# Side-chain choices in a minibinder against a ribbon-helix-helix protein

The target is a ribbon-helix-helix domain-containing protein from Pseudomonadota: MDNLYFDNPTSHYLPIQKSIRIQGHVTSISLEKLFWDLLDQIAESQGVKRNQFIASLYIEALNHHGDVKNFTSLLRSACVQHILSKENG

The starting design is a 90-residue minibinder: MITVKDIVRAILEIADVYSDDEFAILAGVIAVFMARKLKITVSEKIKKIIKANIKKNKPEVMAALRKYADGDEGDEVAVERLVVRKALGQ

The site is mostly helical. The binder's first helix lies against target Y13 and E32 and a hydrophobic patch that includes L34, V80, I83 and L84. Its second helix follows the target from S73 and R76 to E87.

All structures and affinity changes here are computed, with no measurements behind them. Each variant is built from and compared with the incumbent, the best design so far.

## Helix 3 and the rim of the interface

I46→L alters a residue in binder helix 3 that has no stable contact with the target. Predicted affinity is essentially unchanged. Leucine makes no lasting contact either, and the starting design remains the incumbent.

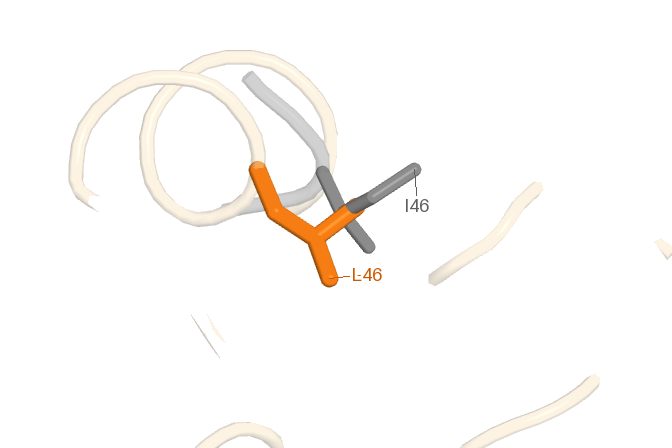
I46→L, with no target residue near enough to draw; close-ups show old side chains in gray, new ones in orange and target residues in blue. Dashes in these pictures mark polar contacts in a single prediction; the text goes by what most predictions agree on, which may be fewer bonds.

In helix 1, E13→N replaces a glutamate resting against target Y13. Predicted affinity holds level. Asparagine rests on the same ring, suggesting that this contact needs no charge.

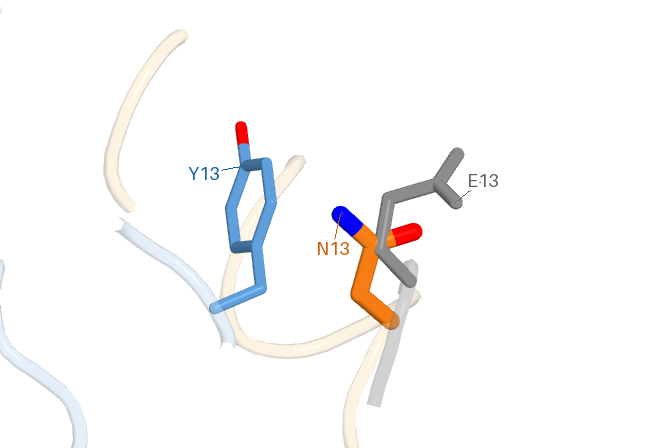
E13→N beside target Y13.

I25→E puts an acid in helix 2, where isoleucine only grazes target S73 and S77. The variant matches the incumbent in predicted affinity, and the glutamate stays just as peripheral. Nearby, binder E22 trades its salt bridge with target R76 for a hydrogen bond to target N70.

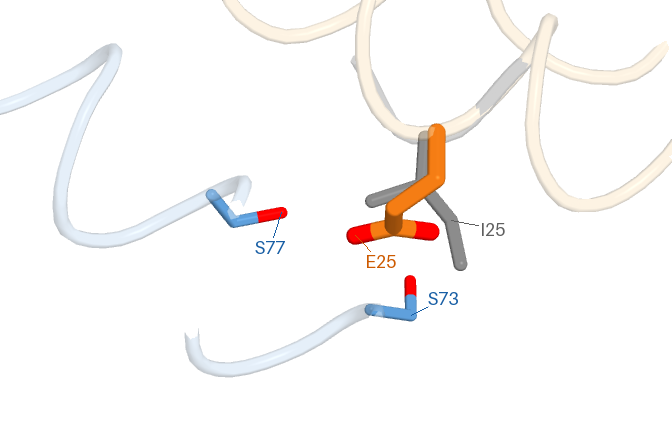
I25→E near target S73 and S77.

V4→L enlarges a helix 1 residue that touches target L84 and E87. There is no appreciable change in predicted affinity. Leucine also reaches target I83, but binder I7 loses target V80, so gain and loss may cancel.

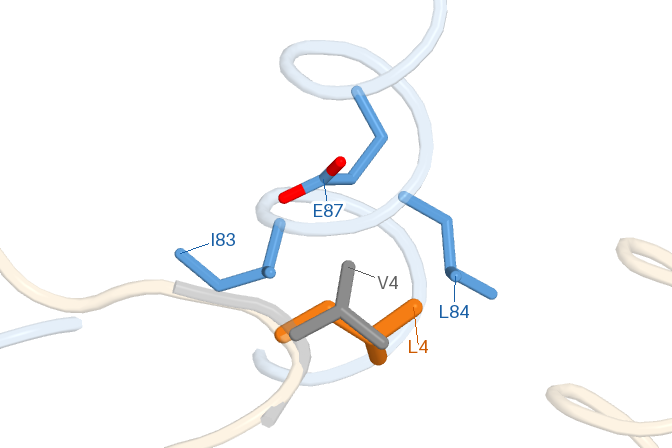
V4→L with target I83, L84 and E87.

## Around target R76

M1→S and E22→F come together. Binder M1 has no persistent partner, while E22, in helix 2, lies against target S73 and forms a salt bridge with R76. Predicted affinity decreases sharply. The model cannot place the binder reliably, so new contacts are unknown. Removing the acid beside an arginine is a plausible cause, though this pair cannot establish it.

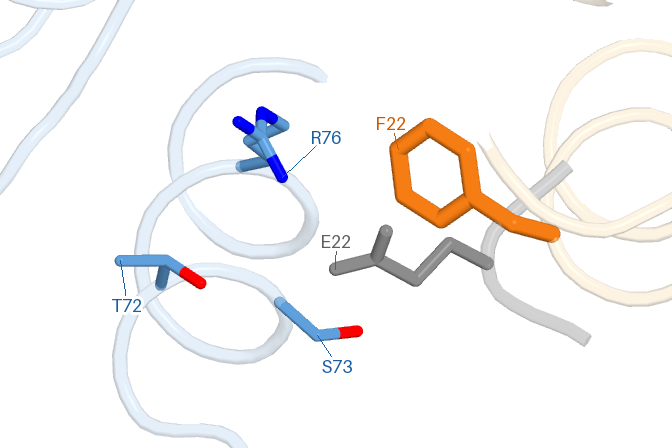
E22→F with target T72, S73 and R76.

Another pair, I14→V and L26→M, changes a helix 1 contact with target Y13 and E32 and a helix 2 contact with target R76. Predicted affinity decreases, and no dependable binding geometry emerges. The shorter valine or the more flexible methionine could loosen the packing, but their effects cannot be separated.

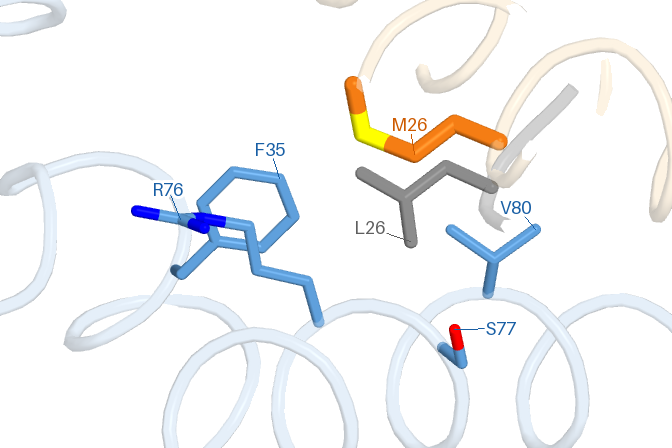
L26→M among target F35, R76, S77 and V80.

E22→M, alone, replaces the glutamate that meets target S73 and R76. The result is a large decrease in predicted affinity, again with uncertain placement. Methionine has similar reach but no charge, which suggests that this polar spot favors a carboxylate.

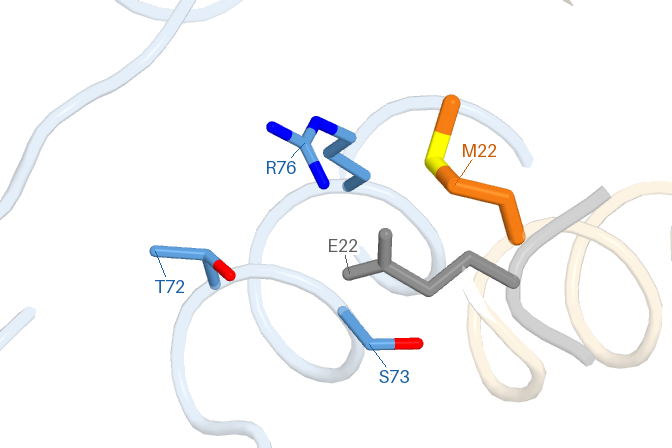
E22→M, overlaid on the incumbent's pose, near target T72, S73 and R76.

## The binder's N-terminal end

D6→L replaces a helix 1 aspartate that makes no consistent target contact. Predicted affinity stays about the same. Leucine meets target H12 and L34, while binder I7 gains target L38 and loses V80. Added hydrophobic contact does not automatically improve a design.

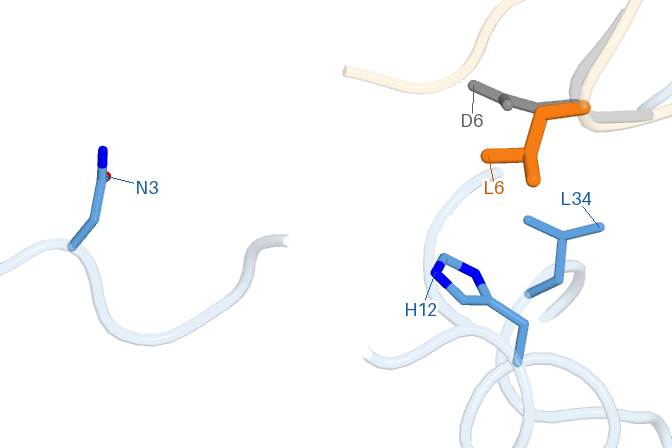
D6→L near target N3, H12 and L34.

I2→V shortens a loop residue lying on target L38 and I83. The mutation is neutral for predicted affinity. Valine keeps only I83, and the salt bridge from binder E22 to target R76 disappears. That bridge has now lapsed twice without penalty, so it may be only part of what E22 contributes.

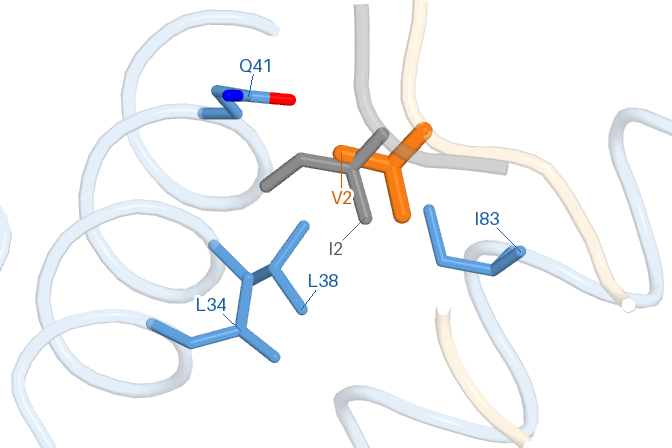
I2→V with target L34, L38, Q41 and I83.

## Beside target Y13 and E32

T3→N is paired with I14→Y. Binder T3, in the loop, just brushes target I83, whereas I14 sits against target Y13 and E32. Predicted affinity hardly moves. Asparagine remains marginal, and tyrosine keeps both partners while hydrogen-bonding to the backbone of target Y13. Binder E13 loses its contact with that residue, perhaps offsetting the bond.

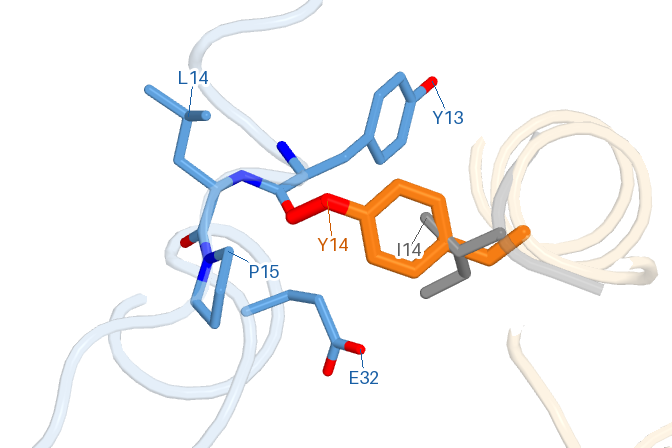
I14→Y with target Y13, L14, P15 and E32.

I14→R puts a positive charge in place of the same isoleucine, next to target Y13 and E32. Predicted affinity increases, and this variant becomes the incumbent. Arginine retains both contacts, reaches target P15 and forms a salt bridge with E32, which also gains a hydrogen bond from binder Y18. Arginine probably suits the spot because its hydrocarbon stem can pack while its tip pairs with the acid.

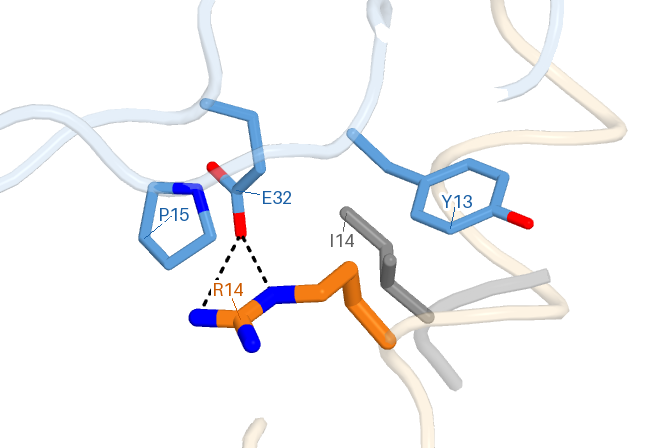
I14→R with target Y13, P15 and E32.

## Along helix 2

F33→Y adds a hydroxyl to a ring lying against target L84 and E87. Predicted affinity is unaffected, so F33 stays. Tyrosine has the same neighbors, and its hydroxyl finds no hydrogen-bond partner on the target.

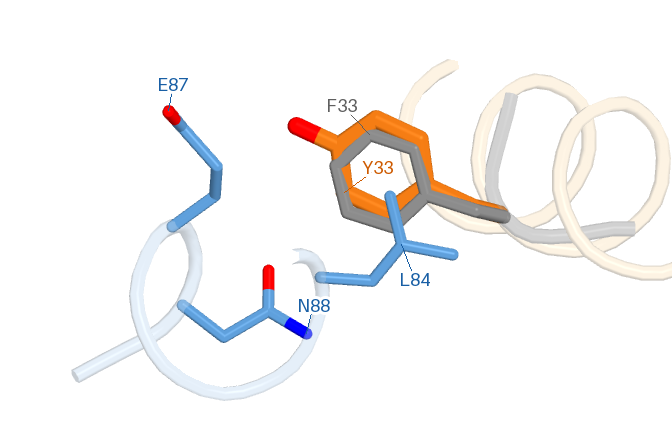
F33→Y beside target L84, E87 and N88.

V29→Q swaps a small hydrophobic residue touching target V80 for a longer, polar one. This brings an increase in predicted affinity, and Q29 joins R14 in the incumbent. Glutamine preserves the V80 contact, lies along target S77 and hydrogen-bonds to both that serine's side chain and its backbone. Satisfying the amide in this way likely repays the cost of taking it out of water.

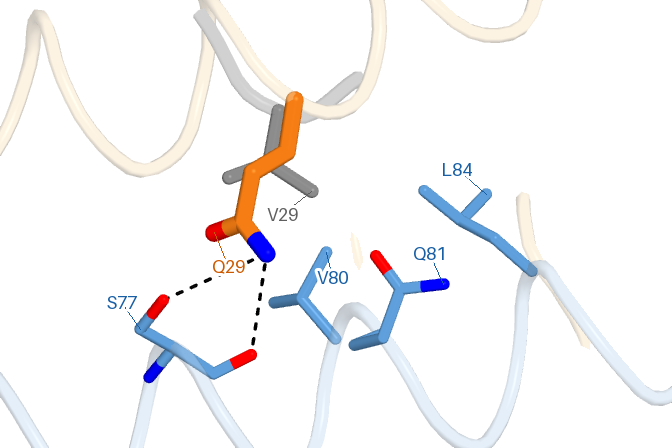
V29→Q with target S77, V80, Q81 and L84.

R9→E and E22→K reverse two charges. Binder R9, in helix 1, skims target Y13, while E22 touches target S73 and pairs with R76. Predicted affinity decreases. The new glutamate only grazes target P9, and the lysine scarcely meets target N70 and S73. Repulsion between lysine and target R76 would fit the earlier results at position 22, although R9→E may contribute.

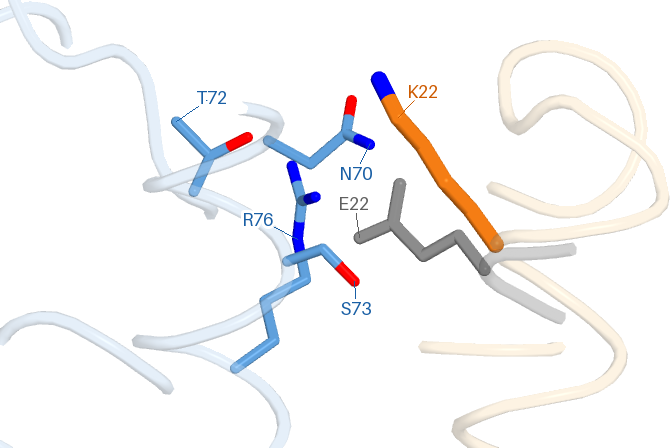
E22→K near target N70, T72, S73 and R76.

## The hydrophobic patch and its borders

I7→W places a bulky ring in helix 1, where the incumbent's isoleucine contacts target I83. Predicted affinity decreases steeply, and the complex has no trustworthy modelled arrangement. Tryptophan is probably too large for the space among the target's hydrophobic side chains.

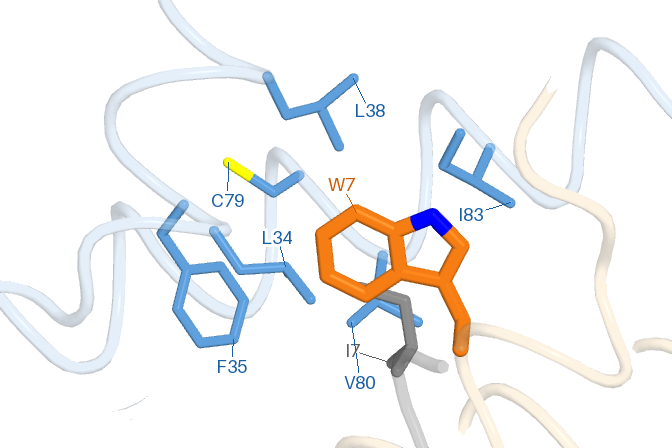
I7→W among target L34, F35, L38, V80 and I83.

D6→T accompanies A10→F in helix 1. The aspartate lightly touches target H12 and L34, and the alanine rests on target Y13. Predicted affinity is comparable to the incumbent's, so neither mutation is kept. Threonine makes no stable contact, while phenylalanine spreads across target H12, Y13, E32, L34 and F35. Binder R14 loses target P15, which may counter the wider coverage.

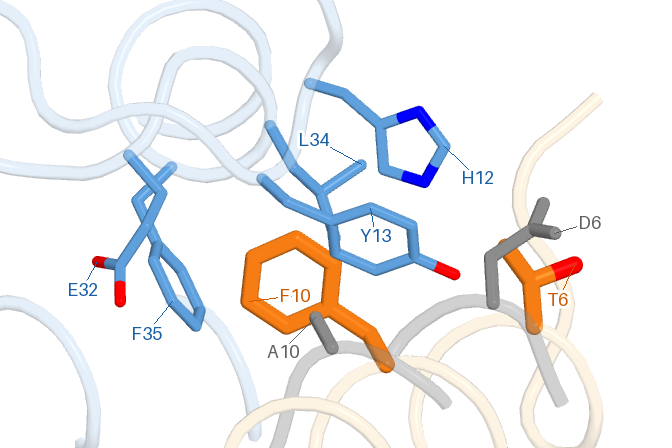
A10→F and D6→T with target H12, Y13, E32, L34 and F35.

A10→V and F33→W enlarge the alanine on target Y13 and the phenylalanine on target L84 and E87. Together they increase predicted affinity, and both enter the incumbent. Valine reaches target H12, Y13, E32, L34 and F35 without costing binder R14 a contact, and tryptophan keeps the old ring's partners. A snug fit at position 10, a broader ring at 33, or both could be responsible.

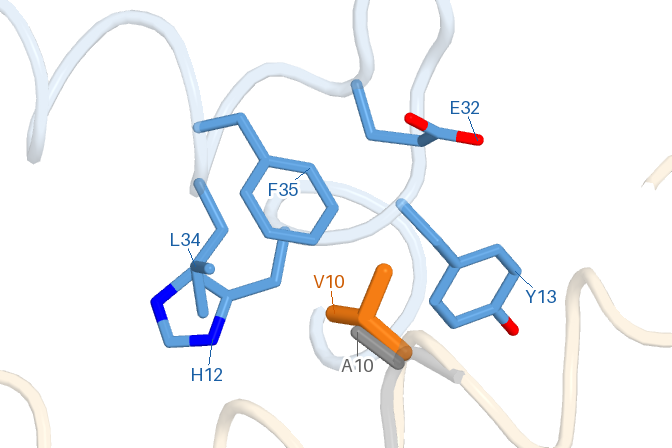
A10→V with target H12, Y13, E32, L34 and F35.

In helix 2, E22→Y replaces the acid that meets target S73 and R76, while L26→I reshapes a leucine lying on target R76 and S77. Predicted affinity decreases, so the incumbent stands. Tyrosine touches S73 but forms no salt bridge, and isoleucine keeps only R76. Binder W33 gains a hydrogen bond to the backbone of target L84, but binder I7 and V10 lose target L38 and F35, respectively. The missing acid and the thinner packing may both matter.

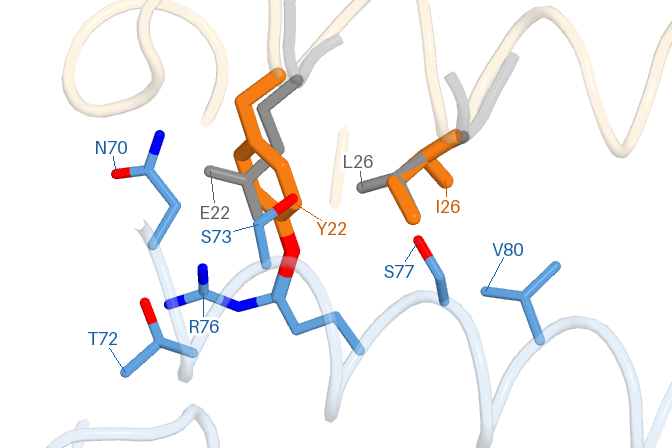
E22→Y and L26→I with target N70, S73, R76, S77 and V80.

## The whole interface

The best design carries A10→V, I14→R, V29→Q and F33→W, with a large increase in predicted affinity over the start and a confidently modelled interface. Its sequence is: MITVKDIVRVILERADVYSDDEFAILAGQIAVWMARKLKITVSEKIKKIIKANIKKNKPEVMAALRKYADGDEGDEVAVERLVVRKALGQ

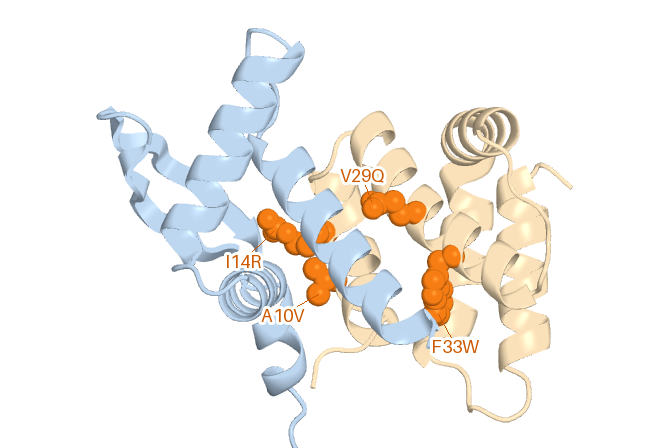
The whole complex, with the target in pale blue, the binder in pale orange and side chains that differ from the start as orange spheres.

The predictions favor a hydrophobic center bordered by well-matched polar groups. Binder I2, V4 and I7 cover the patch formed by target L34, L38, V80, I83 and L84, with a medium-sized aliphatic residue preferred to tryptophan at position 7. A compact valine at 10 and a large aromatic at 33 are favored as a pair.

The polar positions call for specific partners: arginine at binder position 14 for target E32, glutamine at 29 for target S77, and glutamate at 22 for target R76. Binder Y18, never varied, hydrogen-bonds to both of those charged target residues.

The predictions argue against great bulk at position 7 and against replacing binder E22, since every variant lacking it fares worse. They give little reward for changes at the rim or for extra contact alone, and instead favor side chains whose size, charge and hydrogen bonding match the target surface they face.